Target, a Gifsy-1 prophage protein from Enterobacteriaceae: METFNWKIRPDMTVESEPKVTSIKLGDGYEQRRPAGLNNHLAKYNVTVRIRKGEHQNLEAFLSRHGGVKSFLWTPPYTWTQIRVICRKWSINVGSLWVTVTTTFEQVVI

Starting binder, a nanobody (VHH): QLQLVESGGGLVQAGGSMRLSCAASRNIEDYVLGWHRQAPGKQRELVAKIYDDVPYYADSVKGRFTISRDNTKNTVYLQMNSLKVEDTAVYYCAARHYSGPKPYWGQGTQVTVSS

Predicted complex (target, then binder):
Amino acid sequence: METFNWKIRPDMTVESEPKVTSIKLGDGYEQRRPAGLNNHLAKYNVTVRIRKGEHQNLEAFLSRHGGVKSFLWTPPYTWTQIRVICRKWSINVGSLWVTVTTTFEQVVI
Amino acid sequence: QLQLVESGGGLVQAGGSMRLSCAASRNIEDYVLGWHRQAPGKQRELVAKIYDDVPYYADSVKGRFTISRDNTKNTVYLQMNSLKVEDTAVYYCAARHYSGPKPYWGQGTQVTVSS
Repeated sequence: METFNWKIRPDMTVESEPKVTSIKLGDGYEQRRPAGLNNHLAKYNVTVRIRKGEHQNLEAFLSRHGGVKSFLWTPPYTWTQIRVICRKWSINVGSLWVTVTTTFEQVVI
Repeated sequence: QLQLVESGGGLVQAGGSMRLSCAASRNIEDYVLGWHRQAPGKQRELVAKIYDDVPYYADSVKGRFTISRDNTKNTVYLQMNSLKVEDTAVYYCAARHYSGPKPYWGQGTQVTVSS
């Protein structure tokens, strides 16, 4: 089981599943937790900004997991490592920076 | 490996202000930093977090507390204004490297707000 070790940008948004009303985070973040319950499965919209030429390791990591194989990740603003899958990502190539935008979907196993 | 030491706590009257500091033993640039508190008989609760320069606050402290960081001094701060008796608690500094799963915690500093 591999661990995602790239730094994500602070403008992450979180969408809870199942059947959860949308959650907005302050300054791009708002997270509400159900009272008295354990974690719900969530989707995390994340952005990685990485120098051009260094992004290939990130793309290789995402590709070898291919939306099928889960990996470990600890979201910002949390203390709990979770298991996620990444079904798709987009890449924007700038002059000095590559921006990878994706969604990490929490899974149980 | 990362040590956190809180300071600045004490006794303050309601409506007053207090500034907590948390000194880290090494560079904190790549850490998610936070303050939590635990009142007697209650569970530890989040007060504020900061990731890069983007803060997040619990609803109970929004508008009254400000979290900030100084990476050159390896220090995170909590400015607490308009203090209420319900803010009485032990305040804990926390730090987690963005790649690691476990936070480091300080030993805590007592804040007591008298009416």

The site consists of target loop residues Asn5 to Pro10, Thr74 to Trp79, and Gln81. Target Trp79 is surrounded by binder Val32, His36, Ala94, Arg96 and Pro103. The binder's CDR2 lies against target Pro10 and Tyr77, while binder Asp30 and Asp52 form salt bridges with target Lys7. Numbering is sequential along each chain and follows no antibody convention.

All structures and binding outcomes here are predictions, with no experimental measurements behind them. Each variant is built on, and compared with, the best design so far, called the baseline.

V32T on the binder moves predicted binding up from the starting design. In CDR1, threonine packs against target Trp79 as valine does, keeping the branched shape while adding a hydroxyl. The new contacts appear elsewhere: binder Arg96 gains a hydrogen bond to the backbone of target Thr74, and binder Tyr98 reaches target Asn5. The benefit may therefore be indirect. Thr32 is carried forward.

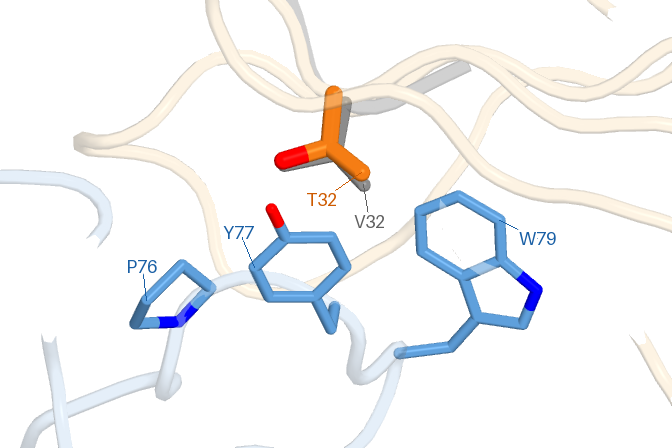
V32T beside target Pro76, Tyr77 and Trp79, with the old side chain in gray, the new one in orange and target residues in blue. These views use one predicted model apiece and draw its polar contacts as dashes; only those that persist from model to model count as bonds in the text.

Carrying G100N and P103V, the binder improves on the baseline in predicted binding. In CDR3, Gly100 only grazes target Thr74, and Asn100 makes no lasting target contact. Binder Val103 rests on target Trp79, as the proline does. These contacts do not explain the gain or assign it to either substitution, and both are kept.

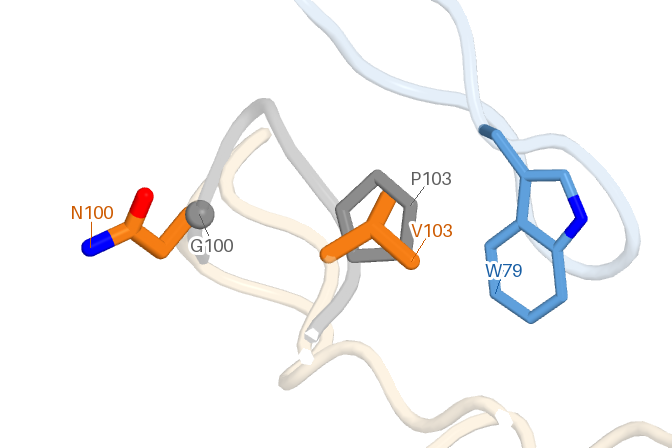
P103V and G100N, shown with target Trp79.

In this binder, L33E with Y51F sharply reduces predicted binding. The variant cannot be placed reliably on the target. In the baseline, binder Leu33 hardly meets target Trp79, whereas binder Tyr51 packs across both target loops and hydrogen-bonds to the backbone of target Ile8. Losing the tyrosine hydroxyl could cost that bond, and a charge in place of leucine could unsettle CDR1. Neither substitution is retained.

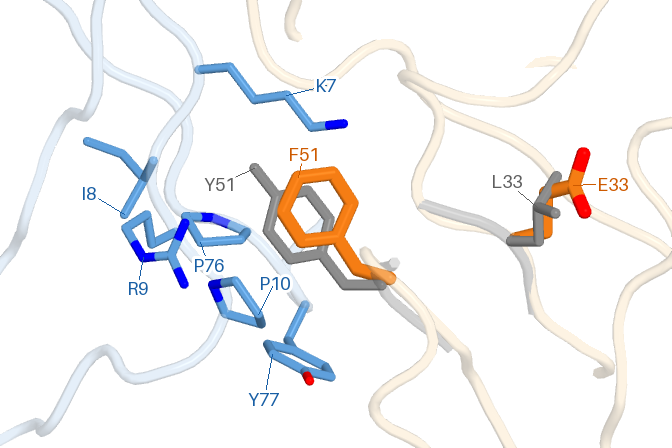
Y51F and L33E laid onto the baseline pose, with target Lys7 to Pro10, Pro76 and Tyr77.

The binder bearing L33A, Y56K and V103P is predicted to stick to the target better than the baseline. Binder Ala33 has no persistent target contact, Lys56 takes over the tyrosine's packing against target Tyr77, and the restored Pro103 stays on target Trp79. Nearby, binder Thr32 now packs against target Tyr77 and hydrogen-bonds to its backbone, and binder Tyr51 adds a backbone hydrogen bond to the same residue. These gains may outweigh the packing lost between binder Lys49 and target Trp79, and between binder Val54 and target Tyr77. All three substitutions enter the baseline, their separate effects unresolved.

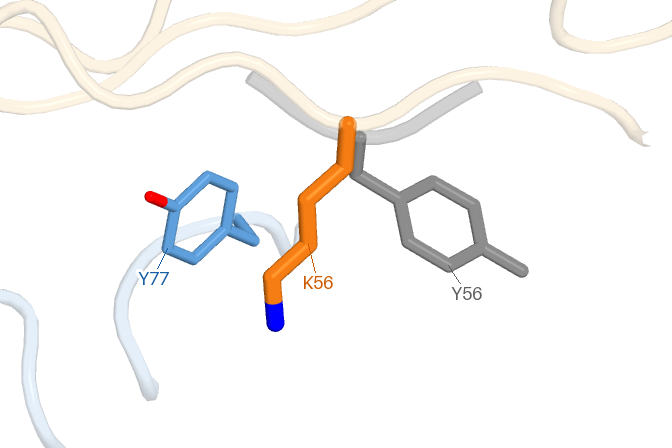
Y56K next to target Tyr77.

For this binder, A95L severely hinders predicted binding. Binder Ala95 makes only glancing contact with target Trp79, but it sits between binder Ala94 and Arg96, which both pack against that ring. The leucine variant yields no dependable bound arrangement. One inference is that the larger side chain distorts the base of CDR3. The baseline keeps alanine.

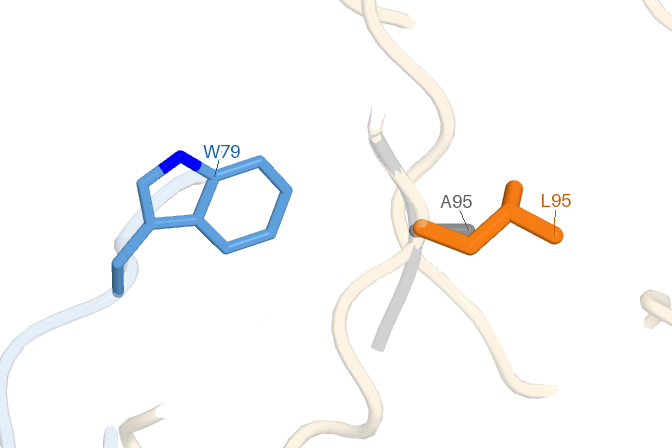
A95L superimposed on the baseline pose, with target Trp79.

P101V and P103V on the binder bring computed binding up from the baseline. Binder Pro101 touches target Thr74 and Gln81, while Val101 keeps only Gln81, and position 103 remains against target Trp79. Replacing both prolines may let CDR3 settle more comfortably while staying hydrophobic, although the contacts alone show no clear cause. Both valines are carried forward.

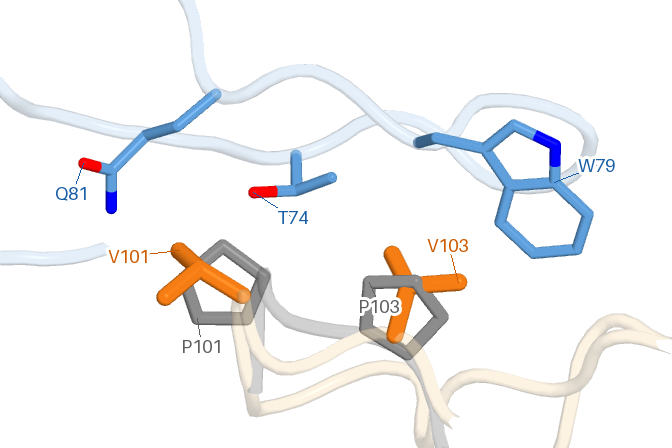
P101V and P103V with target Thr74, Trp79 and Gln81.

Carrying Y51F alone, the binder is impaired in predicted binding relative to the baseline. Phenylalanine preserves this CDR2 position's packing against target Lys7, Pro10, Pro76 and Tyr77, along with the backbone hydrogen bond to Tyr77. It loses both the packing against target Ile8 and the hydrogen bond to that residue's backbone. Since the side chains differ only by a hydroxyl, that group appears to tie the ring to the target's N-terminal loop. Tyr51 stays.

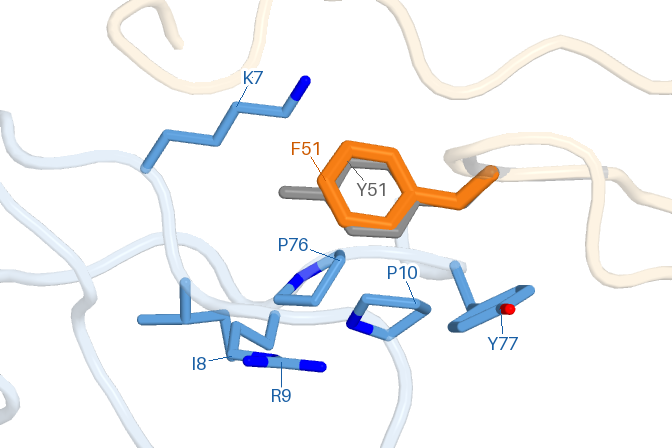
Y51F among target Lys7 to Pro10, Pro76 and Tyr77.

In this binder, T32Y together with V103Y greatly reduces modelled binding. No trustworthy pose emerges for the variant. In the baseline, binder Thr32 and Val103 are compact neighbours of target Trp79, and Thr32 also bonds to the backbone of target Tyr77. Aromatic rings at these positions plausibly crowd the space the tryptophan needs, though either could be chiefly responsible. The baseline is unchanged.

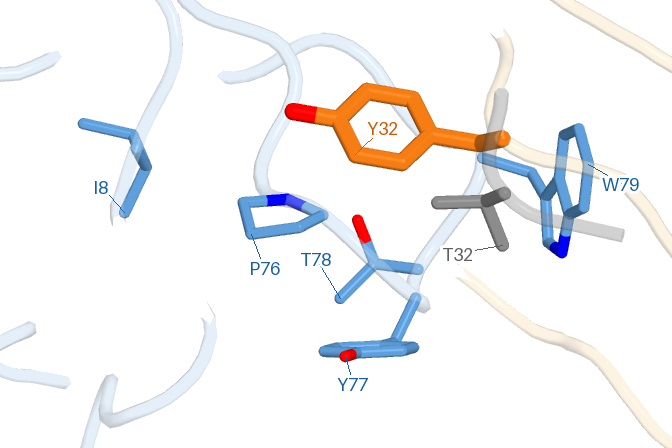
T32Y with target Ile8 and Pro76 to Trp79.

The binder bearing K49L is expected to hold the target better than the baseline. In CDR2, Lys49 lies against target Tyr77 and hydrogen-bonds to its backbone. Leucine gives up that bond but packs against both Tyr77 and Trp79 of the target. This single substitution suggests that a nonpolar surface next to these aromatic rings is worth more than a polar contact from a charged group, which is costly to shield from water. Leu49 joins the baseline.

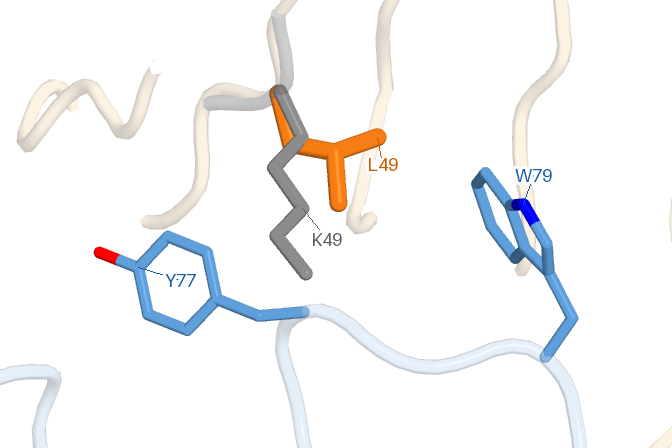
K49L beside target Tyr77 and Trp79.

For this binder, Y51V hinders predicted binding. Valine still touches target Pro10 and Tyr77, but it loses the tyrosine's packing against target Lys7, Ile8 and Pro76, as well as the hydrogen bonds to Ile8 and Tyr77. A short hydrophobic side chain seems unable to span the two loops as fully as a ring tipped with a hydroxyl. The substitution is dropped.

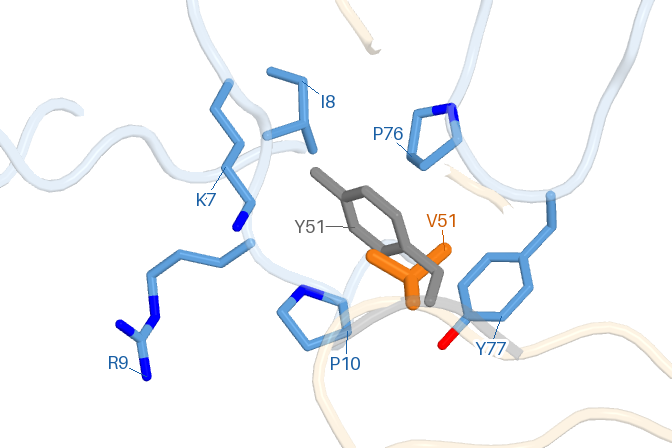
Y51V with target Lys7 to Pro10, Pro76 and Tyr77.

T32P and L49V on the binder take predicted binding down from the baseline. Binder Pro32, which has neither a hydroxyl nor a backbone NH, loses the threonine's hydrogen bond and packing with target Tyr77 and only brushes target Trp79. Binder Val49 keeps target Tyr77 but no longer reaches Trp79, and binder Tyr98 parts from target Asn5. Both substitutions thin the packing around the tryptophan, so both may contribute. Neither is kept.

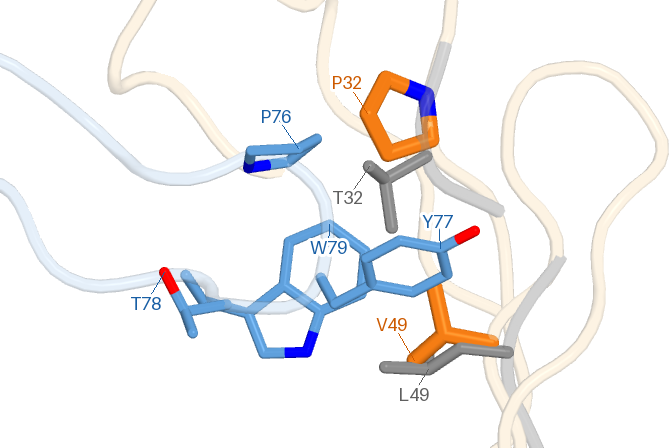
T32P and L49V near target Pro76 to Trp79.

Carrying T32W and V101Q, the binder is strongly impaired in computed binding relative to the baseline. Binder Trp32 lies against target Pro75, Pro76 and Trp79 and hydrogen-bonds to the backbone of target Thr78, but the threonine's hold on target Tyr77 is gone. Binder Gln101 meets target Gln81, as valine does. The altered contacts point toward a poor fit of the bulky ring at position 32, without excluding a cost from the glutamine. The baseline stands.

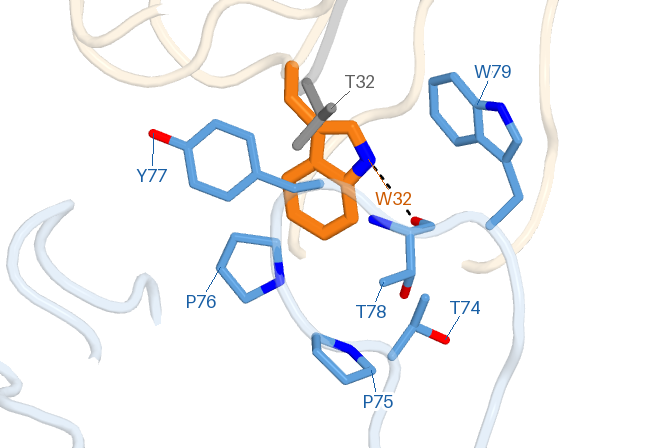
T32W against target Thr74 to Trp79.

In this binder, T32Y combined with Y51G reduces predicted binding by a wide margin. The bound position of the variant is too uncertain for contacts to be read. Glycine removes the binder Tyr51 side chain that links the target loops, while tyrosine replaces the small binder Thr32 beside target Tyr77 and Trp79. A gap at one position and crowding at the other are plausible causes, and the pair is discarded.

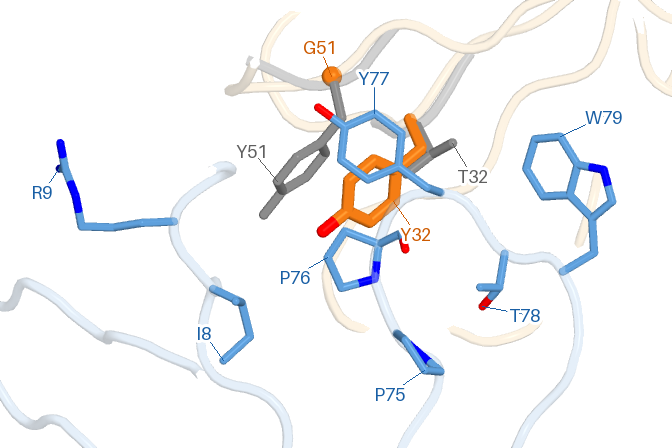
Y51G and T32Y laid onto the baseline pose, with target Ile8, Arg9 and Pro75 to Trp79.

The binder bearing T32S, K56Y and V103P is predicted to stick to the target less well than the baseline. Binder Ser32 still packs against target Trp79, but hydrogen-bonds to that residue and the backbone of target Pro76 instead of to Tyr77. Binder Tyr56 and Pro103 maintain the packing against target Tyr77 and Trp79, respectively. Elsewhere, hydrogen bonds disappear from binder His36 to target Trp79, binder Tyr51 to target Tyr77, and binder Arg96 to target Thr78. This rearranged network may account for the decline, which cannot be pinned on one substitution. None is carried forward.

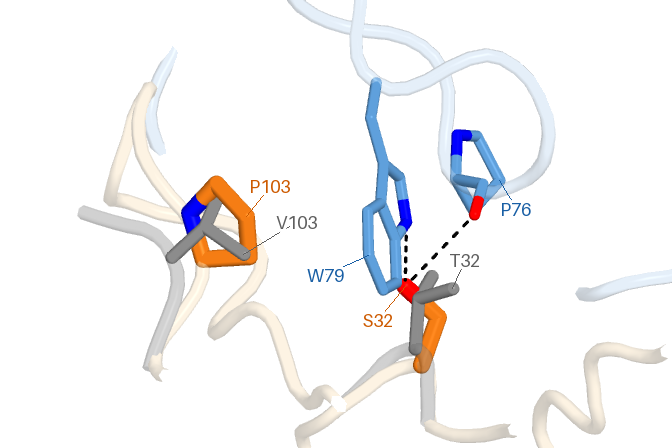
T32S and V103P, with the baseline binder laid onto the variant's pose, beside target Pro76 and Trp79.

For this binder, D52E with V101P is roughly neutral for predicted binding. Binder Glu52 preserves the aspartate's salt bridge to target Lys7 and its contact with target Pro10. It also packs against the lysine, while binder Tyr51 ceases to. Binder Pro101 touches target Gln81, as valine does. Either acid appears able to serve the lysine, although opposing effects of the two substitutions could cancel. The baseline retains Asp52 and Val101.

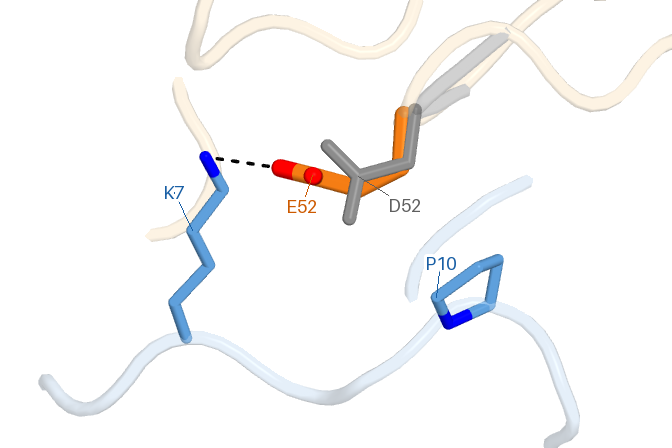
D52E with target Lys7 and Pro10.

R96Q and H97E on the binder send predicted binding far below the baseline. In CDR3, Arg96 hydrogen-bonds to the backbone of target Thr74, Pro75 and Thr78 and packs against Thr74 and Trp79. Glutamine keeps only the Trp79 contact. Binder Thr32 also loses its hold on target Tyr77, and binder His36 its hydrogen bond to target Trp79. Neither histidine nor glutamate at binder position 97 steadily touches the target. Loss of arginine's long reach and hydrogen-bond donors is thus the likelier cause, though the added negative charge may matter too. Neither substitution is adopted.

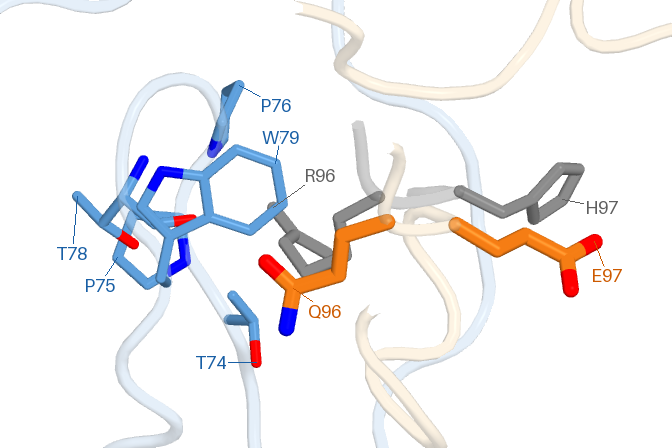
R96Q and H97E with target Thr74, Pro75, Pro76, Thr78 and Trp79.

The best design overall is the baseline established by K49L. It differs from the start by V32T, L33A, K49L, Y56K, G100N, P101V and P103V, has a confidently modelled interface, and ranks far above the start in predicted binding.

Final binder: QLQLVESGGGLVQAGGSMRLSCAASRNIEDYTAGWHRQAPGKQRELVALIYDDVPKYADSVKGRFTISRDNTKNTVYLQMNSLKVEDTAVYYCAARHYSNVKVYWGQGTQVTVSS

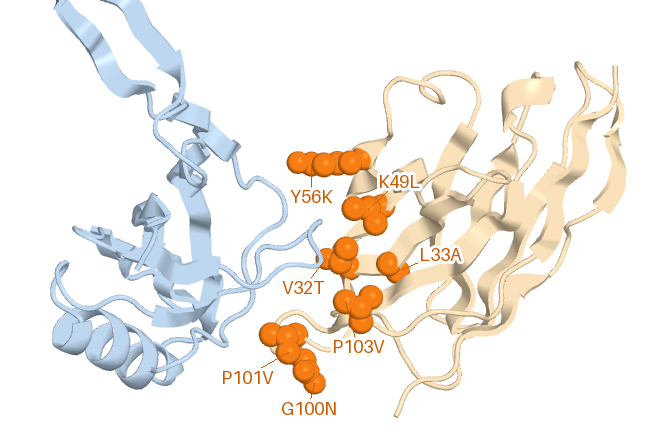
The whole final complex, with the target in pale blue, the binder in pale orange and side chains that differ from the start as orange spheres.

The predictions favor a binder that encloses target Tyr77 and Trp79 while hydrogen-bonding to the exposed backbone of the target loops. On the binder, this means a small, branched, hydroxyl-bearing threonine at 32, a hydrophobic leucine at 49 that reaches both rings, and a tyrosine at 51, whose ring spans the loops and whose hydroxyl appears to engage target Ile8. Arginine at 96 supplies donors for the backbone around target Pro75. Binder His36, Ala94 and a compact nonpolar residue at 103 complete the enclosure of target Trp79. At the edge, acidic residues at binder positions 30 and 52 pair with target Lys7, and binder Tyr98 covers target Asn5 to Lys7. Binder positions 56 and 101 keep their contacts with more than one kind of side chain.

The predictions disfavor shrinking binder Tyr51 or removing its hydroxyl, and enlarging Ala95 to leucine. On the less direct evidence of combined substitutions, they also disfavor aromatic residues, proline or serine at 32, glutamate at 33, a shorter hydrophobic side chain at 49, tyrosine at 103, and the loss of arginine at 96.